Fitting a minibinder to the helical face of a peptidase

This site on a peptidase poses a problem of mixed chemistry. Oily side chains sit beside small alanines and a glycine, with glutamates and histidines close by, so a binder must cover nonpolar surface while accommodating polar neighbours. All structures and binding effects here are model predictions, and experiments could tell a different story.

The target: MIDTRDEMTWPDEHVVWQGIIDAAPEMSVPHAVHVFIFHTAKQLQSAVGQENIGGHSQAWNAPDSRGVAAVIMLNAEELYLSIVAHEASHVALYHHSGLEQTRVGARRWLKDHPESIAEMIGNLTALIWYGIPDLGSEQ

The starting binder: KLFKDEKEFKDFLKDIIKIFMEAMETGNWEEAIDEIADILNKGADDKVDYKEILENALDGDDDDPDALIATLISTVTRQLFPKPK

This is the structural model for those sequences.
Amino acid sequence: MIDTRDEMTWPDEHVVWQGIIDAAPEMSVPHAVHVFIFHTAKQLQSAVGQENIGGHSQAWNAPDSRGVAAVIMLNAEELYLSIVAHEASHVALYHHSGLEQTRVGARRWLKDHPESIAEMIGNLTALIWYGIPDLGSEQ
Amino acid sequence: KLFKDEKEFKDFLKDIIKIFMEAMETGNWEEAIDEIADILNKGADDKVDYKEILENALDGDDDDPDALIATLISTVTRQLFPKPK
Repeated sequence: MIDTRDEMTWPDEHVVWQGIIDAAPEMSVPHAVHVFIFHTAKQLQSAVGQENIGGHSQAWNAPDSRGVAAVIMLNAEELYLSIVAHEASHVALYHHSGLEQTRVGARRWLKDHPESIAEMIGNLTALIWYGIPDLGSEQ
Repeated sequence: KLFKDEKEFKDFLKDIIKIFMEAMETGNWEEAIDEIADILNKGADDKVDYKEILENALDGDDDDPDALIATLISTVTRQLFPKPK
């Protein structure tokens, strides 16, 4: 668990962009997400070790020293909002369910409204989509 | 790239997600599909059979609720926002 968070880095020639998206200002959970965009789907698949994927995500309960509690891996050949939303849903659902078991405030939000999960997914998706720069297809 | 209406986009996603979450709890997927299809018809090509697309997405063999939600959200999002960044 410890070193993998600080060692999720890749050679520059494989990654067209990376950045940390701070979700905390919009939500109490999740905190921050480290986003990697690989040049190609094949490079993404090689990095993950899984075939036929357009995106990938991993999430943790405890943020690292940078405040990062999740990683989302995308590729520039298939940078669709649908893929971002897919991966953001996994991250938001993981943090919602994992933190709900360990925090009283989160349990209260669940009892009040099932909408909190929907807001977390929507907010996280938007934060990532608009946090990603224009990757040179600017016209 | 400056998004002209980020709030409207987030509201769209929240509405879709709320419908999915309610259907997950109640099991009333027919009503959810109808409601989502109505939203899609307002925002996308009206010659597409959105009910069939949504029904096919739900007809998968994935019993994991987390994976189902992610699949449905990605399916709806692909229809409304098909252009890559």

The binder meets the site with its first and fourth helices and its tail. Each mutant is compared with the running best. Replaced residues always belong to the binder, and the partners they touch belong to the target.

What do L2K and K18L do? Leu2, in a loop, has no lasting contact, and Lys18, on the first helix, only grazes Glu115 and Ala118.

Prediction: The pair is expected to help and becomes the running best. Lys2 stays clear of the target, while Leu18 settles against Pro114, Glu115 and Ala118. Nonpolar cover for the proline and alanine is the likelier source of the gain.

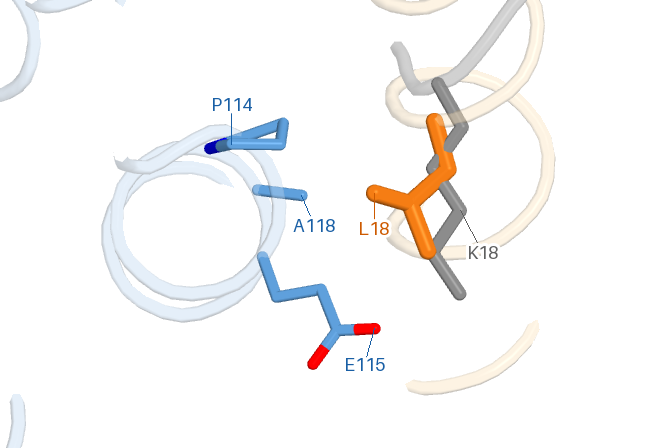
K18L beside target Pro114, Glu115 and Ala118, with the old side chain gray, the new one orange and the target blue. Each close-up shows one of several predicted models, with close polar atoms joined by dashes; only those that persist from model to model count as bonds in the text.

How do M21L, I73L and R78Y fare? Met21, on the first helix, touches Leu110, Pro114 and Ile117. On the fourth, Ile73 meets Ile121 and Arg78 meets Ser82.

Prediction: This mutant is predicted to be beneficial, and all three replacements carry forward. Leu21 touches Pro114, Leu73 shifts to Ala85, and Tyr78 stays on Ser82. The contacts offer no obvious explanation for the gain.

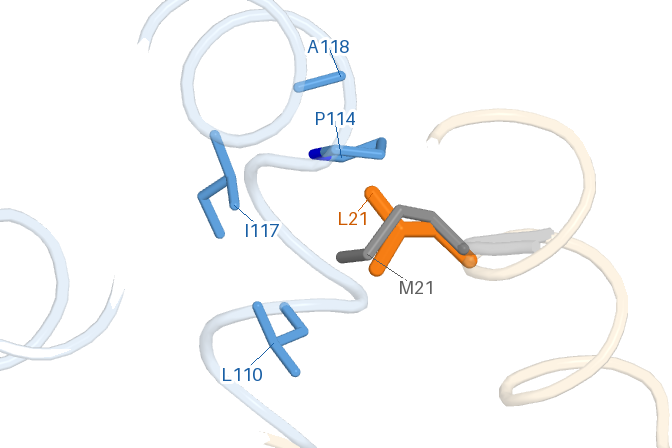
M21L with target Leu110, Pro114, Ile117 and Ala118.

What about E6V, L73V, P84T and K85S? Glu6, on the first helix, touches Ala126 and Tyr130, and Leu73 touches Ala85. In the tail, Pro84 rests on Tyr80, while Lys85 lies against Leu79, Trp129 and Ile132 and hydrogen-bonds to their backbones.

Prediction: The set is expected to hurt. Val6 keeps Tyr130 and Val73 keeps Ala85, but Thr84 only skims the surface and Ser85 lets go. Serine may be too short to hold the tail down.

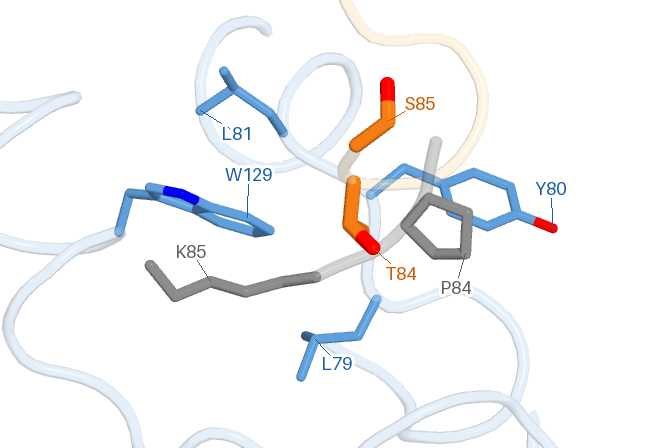
K85S and P84T near target Leu79, Tyr80, Leu81 and Trp129, with the previous binder overlaid on the new pose.

What follows from L21F, E25W and S74Q? Leu21 touches Pro114, Glu25 touches Lys111, and Ser74, on the fourth helix, meets Ser82 and His86.

Prediction: Together they are predicted to be deleterious. Phe21 adds Leu110, Ile117 and Ala118, Trp25 stays by Lys111, and Gln74 hydrogen-bonds to His86. However, the binder's Phe9 loses Trp129, so the extra bulk may disturb the fit elsewhere.

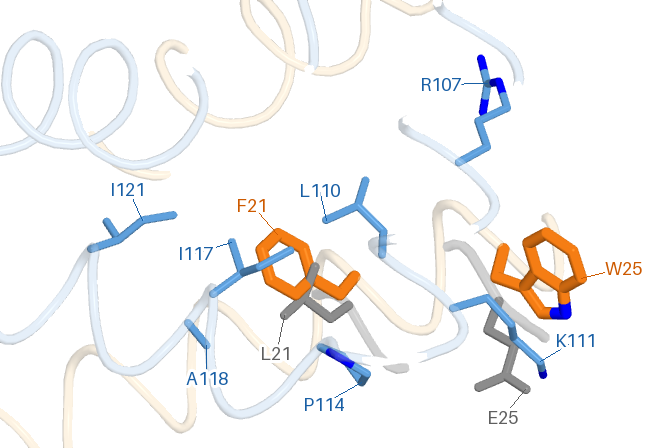
L21F and E25W near target Leu110, Lys111, Pro114 and Ile117.

How does the binder take K14G, P65E, P84L and K85F? Lys14, on the first helix, touches Ala118 and forms salt bridges with Glu115 and Glu119. Pro65, on the fourth, meets Leu110, while Pro84 and Lys85 make the tail contacts described above.

Prediction: These are expected to hurt badly, and the mutant cannot be placed reliably on the target. Glycine cannot form salt bridges and tends to destabilize helices, but any of the four replacements could contribute.

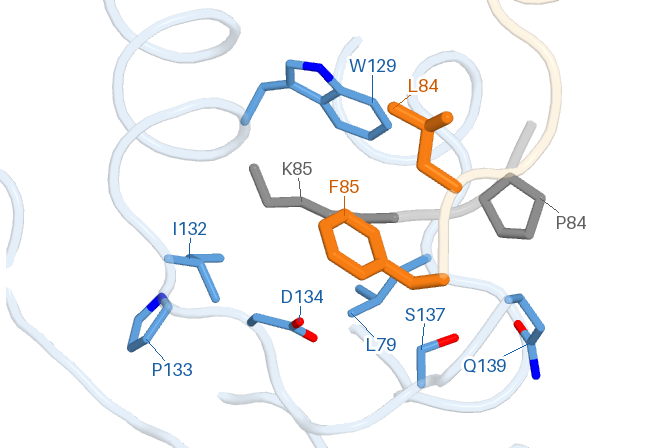
K85F and P84L near target Leu79, Trp129, Ile132 and Pro133.

What happens with I17F, L73I and S74N? Ile17, on the first helix, sits against Ala118 and Ile121. Leu73 touches Ala85, and Ser74 touches Ser82 and His86.

Prediction: The combination is predicted to be strongly deleterious. Ile73 adds Ile121, and Asn74 hydrogen-bonds to both its partners, but Phe17 moves to Ile117. The binder's Phe9 loses Trp129 and Tyr130, and its Lys14 loses the Glu119 salt bridge. The new ring may be unseating the first helix.

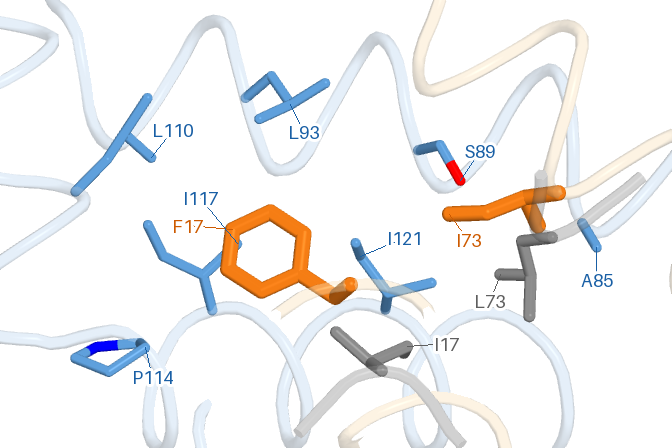
I17F and L73I near target Ala85, Ile117 and Ile121.

Where do L18R and T77N lead? Leu18 covers Pro114, Glu115 and Ala118, and Thr77, on the fourth helix, touches Leu81.

Prediction: A strongly deleterious effect is predicted, with no trustworthy binding pose. Both replacements put more polar groups against nonpolar surface, which could outweigh any attraction between arginine and Glu115.

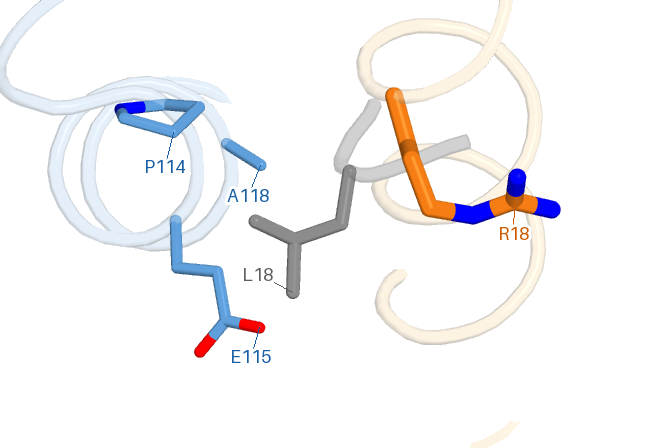
L18R with target Pro114, Glu115 and Ala118.

What do E6W, K10L, I17L and L21I do along the first helix? Glu6 touches Ala126 and Tyr130. Lys10 forms a salt bridge with Glu119 and lies along Gly122, Asn123 and Ala126. Ile17 meets Ala118 and Ile121, and Leu21 meets Pro114.

Prediction: They are expected to hurt. Trp6 and Leu17 keep the old partners, and Ile21 adds Leu110. Leu10 retains only Gly122 and Asn123, and the binder's Lys14 also loses its bridge to Glu119. Leaving that acid unpaired is a plausible cost.

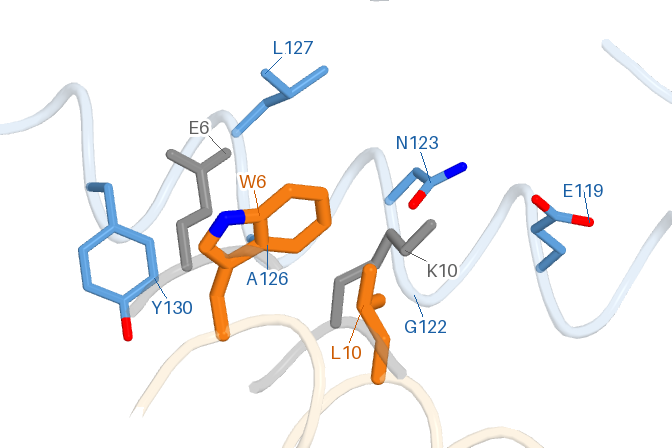
K10L and E6W near target Glu119, Asn123, Ala126 and Tyr130.

How do F9W and D62P compare? Phe9, on the first helix, nestles among Leu81, Ala126, Trp129 and Tyr130. Asp62, in a loop, has no persistent partner.

Prediction: The pair is predicted to be deleterious. Pro62 gains a backbone hydrogen bond to Arg107, but Trp9 trades Trp129 for Thr125, and the binder's Leu13 leaves Gly122. The larger ring probably fits this hollow less well.

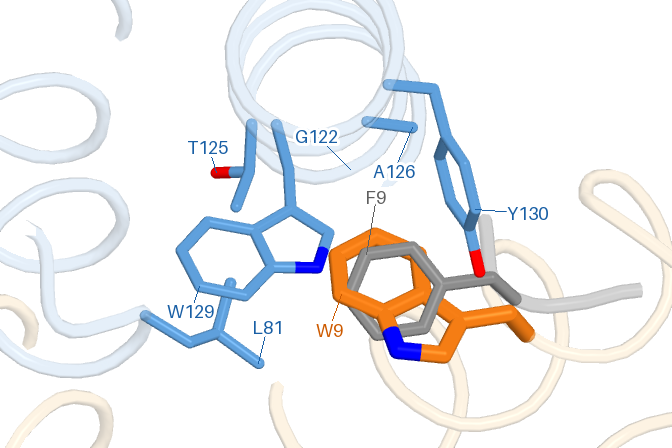
F9W among target Leu81, Thr125, Ala126, Trp129 and Tyr130.

What comes of L18I and A70S? Leu18 touches Pro114, Glu115 and Ala118, while Ala70, on the fourth helix, faces His86 and His90.

Prediction: The effect is predicted to be roughly neutral, so the running best stands. Ile18 keeps the same partners, and Ser70 gains a backbone hydrogen bond to His86 while losing His90. Either branched nonpolar side chain seems to serve at position 18.

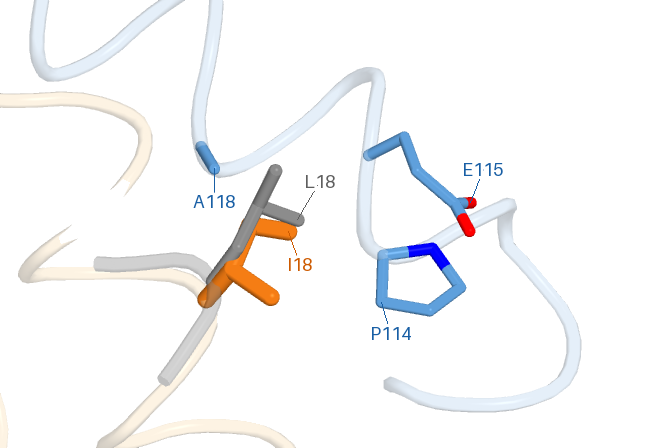
L18I with target Pro114, Glu115 and Ala118.

And E6A, M24V, D66T and K85Q? Glu6 touches Ala126 and Tyr130, and Met24, on the same helix, brushes Leu110. Asp66, on the fourth, hydrogen-bonds to His90 and touches Leu93. Lys85 holds Leu79, Trp129 and Ile132.

Prediction: The four are expected to help, and this mutant becomes the running best. Ala6 keeps both partners, Val24 remains marginal, and Thr66 keeps only Leu93. Gln85 preserves the tail's packing and its hydrogen bonds to Leu79 and Ile132. Removing charges beside nonpolar surface may explain the gain, though the binder's Asp11 now sits near the like-charged Glu119.

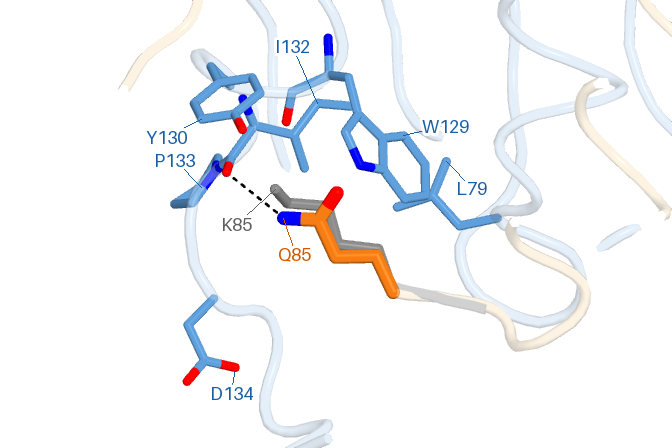
K85Q with target Leu79, Trp129 and Ile132.

What is the effect of L21N and P84Q? Leu21 now touches Leu110, Pro114 and Ile117. Pro84 rests on Tyr80 and makes a backbone hydrogen bond to Gln139.

Prediction: They are expected to hurt severely. Asn21 exchanges its nonpolar contacts for a hydrogen bond to the Pro114 backbone, and Gln84 makes only glancing contact. An amide is probably poor cover for this oily patch, and the tail may miss proline's rigidity.

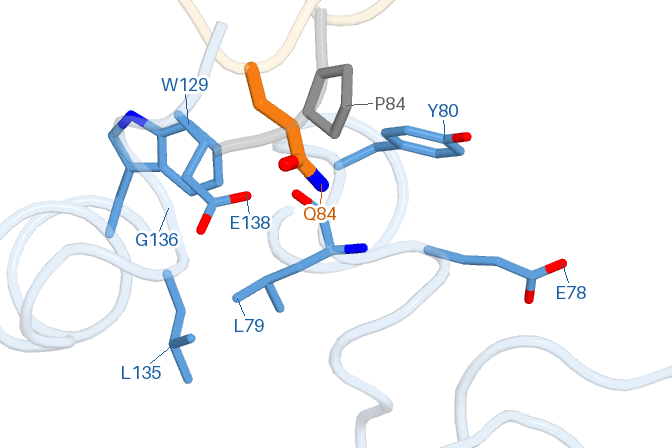
P84Q near target Leu79, Tyr80 and Trp129.

What about F3L, Y78A and F81Q? Phe3, in a loop, grazes Tyr130. Tyr78 touches Ser82, and Phe81, just past the fourth helix, lies against Leu81.

Prediction: This mutant is predicted to be deleterious. Leu3 remains peripheral, Ala78 hardly reaches Ser82, and Gln81 has no lasting partner. Losing aromatic cover over the target's Leu81 and Ser82 is a likely cause.

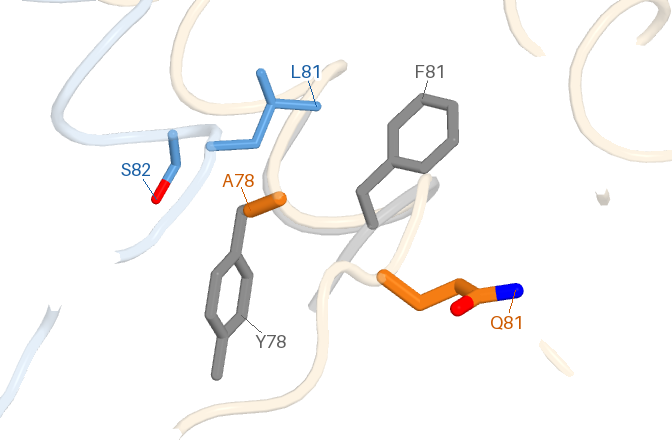
F81Q and Y78A with target Leu81 and Ser82.

How do K14N, I17T and A67S fare? Lys14 bridges Glu115 and Glu119 and touches Ala118. Ile17 meets Ala118 and Ile121, and Ala67, on the fourth helix, skims His90.

Prediction: These replacements are expected to hurt. Asn14 offers a hydrogen bond to Glu119 in place of the salt bridges, Thr17 loses Ile121, and Ser67 changes little. Both charge pairing and nonpolar packing appear to suffer.

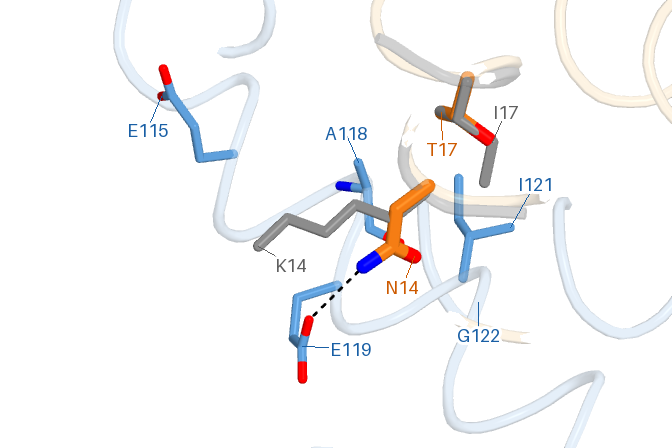
K14N and I17T with target Glu115, Ala118, Glu119 and Ile121.

What do D5N and P84R bring? Asp5, in a loop, only brushes Tyr130, while Pro84 holds Tyr80 and Gln139.

Prediction: A deleterious effect is predicted. Asn5 stays marginal. Arg84 touches Leu79 and Tyr80 but loses the bond to Gln139, and the binder's Gln85 loses its backbone pairing with Leu79. This suggests that proline helps position the tail.

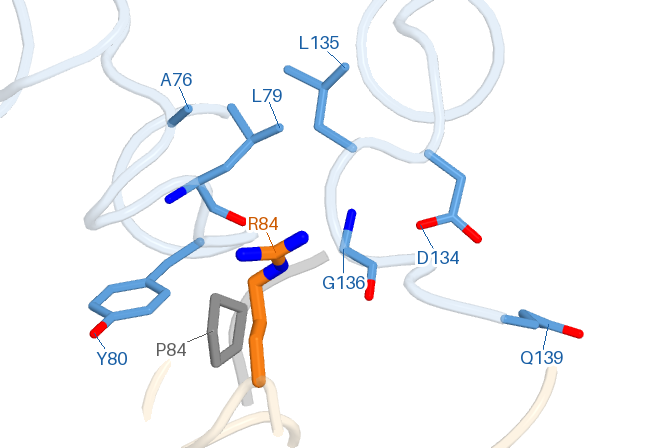
P84R near target Leu79, Tyr80 and Gln139.

What happens with K10H, A67N and Q85F? Lys10 pairs with Glu119 and touches Gly122 and Asn123. Ala67 skims His90, and Gln85 lies against Leu79, Trp129 and Ile132.

Prediction: The set is predicted to be strongly deleterious. His10 reduces the salt bridge to a hydrogen bond, and Asn67 stays marginal. Phe85 keeps the packing and adds Pro133, but loses the hydrogen bond to the Ile132 backbone. Those polar losses may matter, though their shares cannot be separated.

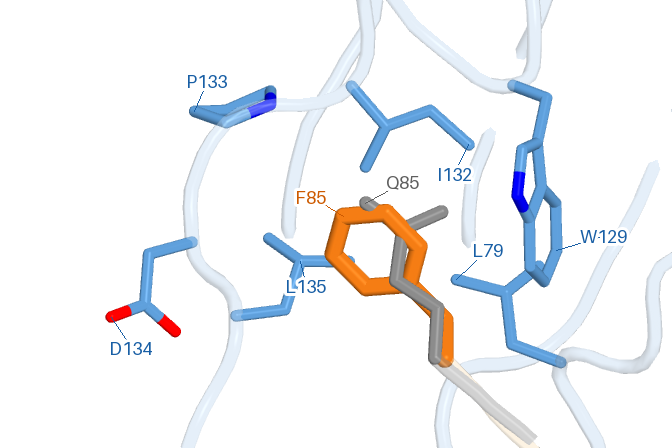
Q85F with target Leu79, Trp129, Ile132 and Pro133.

Where do L13N, T77V and Q85D lead? Leu13, on the first helix, covers Gly122 and Thr125. Thr77 touches Leu81, and Gln85 hydrogen-bonds to the backbones of Leu79 and Ile132.

Prediction: They are expected to hurt greatly. Val77 keeps Leu81 and adds Ser82, but Asn13 loses Thr125, Asp85 detaches, and the binder's Phe9 loses Trp129 and Tyr130. Aspartate is short and cannot normally donate a side-chain hydrogen bond, which may free the tail.

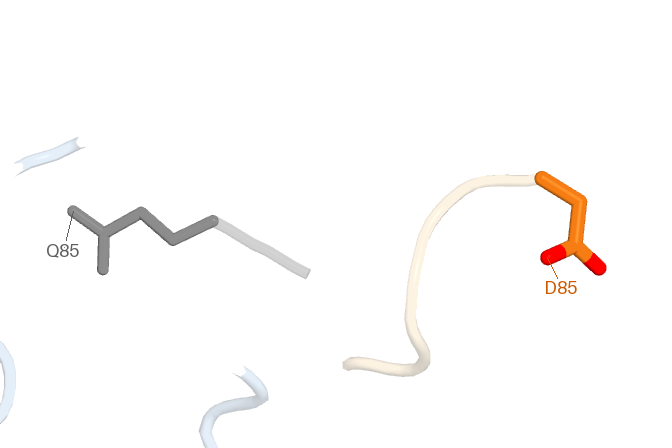
Q85D, with the previous binder overlaid on the new pose.

How does the binder take F9W and K10F? Phe9 sits among Leu81, Ala126, Trp129 and Tyr130, and Lys10 lies along Gly122 and Asn123 while pairing with Glu119.

Prediction: The pair is predicted to be highly deleterious. Trp9 touches only Leu81 and Thr125, while Phe10 abandons Glu119 for Leu81, Thr125 and Ala126. The binder's Leu13 loses Gly122 and Thr125, suggesting that the adjacent rings displace the helix.

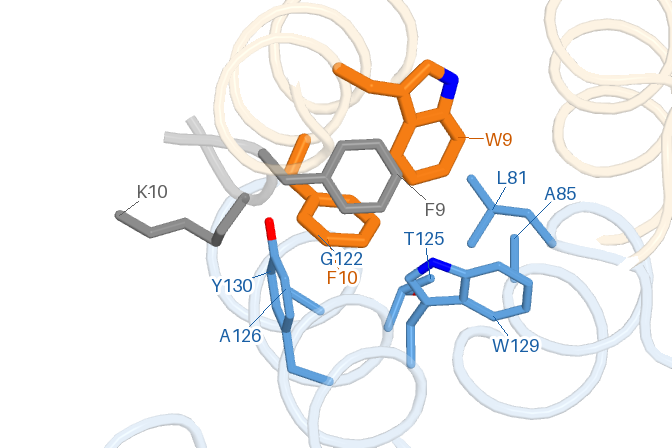
K10F and F9W near target Leu81, Thr125, Ala126 and Trp129.

The best design overall combines L2K, E6A, K18L, M21L, M24V, D66T, I73L, R78Y and K85Q. It is predicted to bind far better than the starting binder, and its interface is modelled with confidence.

Its sequence: KKFKDAKEFKDFLKDIILIFLEAVETGNWEEAIDEIADILNKGADDKVDYKEILENALDGDDDDPTALIATLLSTVTYQLFPKPQ

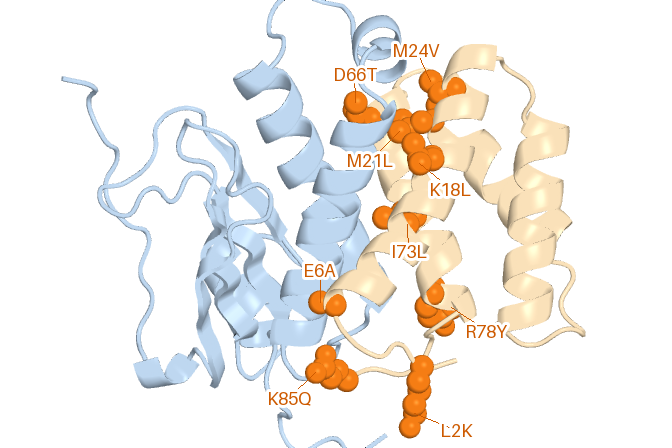
The final complex, with the target pale blue, the binder pale orange and side chains that differ from the start as orange spheres.

What does this target want from a binder? The replacements come in groups, so individual preferences remain inferences. On the binder's first helix, the predictions favor phenylalanine at 9 for the hollow by target Trp129, and medium-sized nonpolar residues at 13, 17, 18 and 21 for the stretch from target Leu110 to Thr125. Alanine suffices at 6, and lysines at 10 and 14 complement the target's Glu115 and Glu119.

Elsewhere, they favor the binder's Leu73, Thr77, Tyr78 and Phe81 over the target's Leu81, Ser82 and Ala85. The tail does best with proline at 84 and a long hydrogen-bond donor, glutamine or lysine, at 85. They disfavor larger rings at 9, 17 and 21, polar residues along the nonpolar stripe, loss of either first-helix lysine that faces the glutamates, and short or aromatic residues at 85.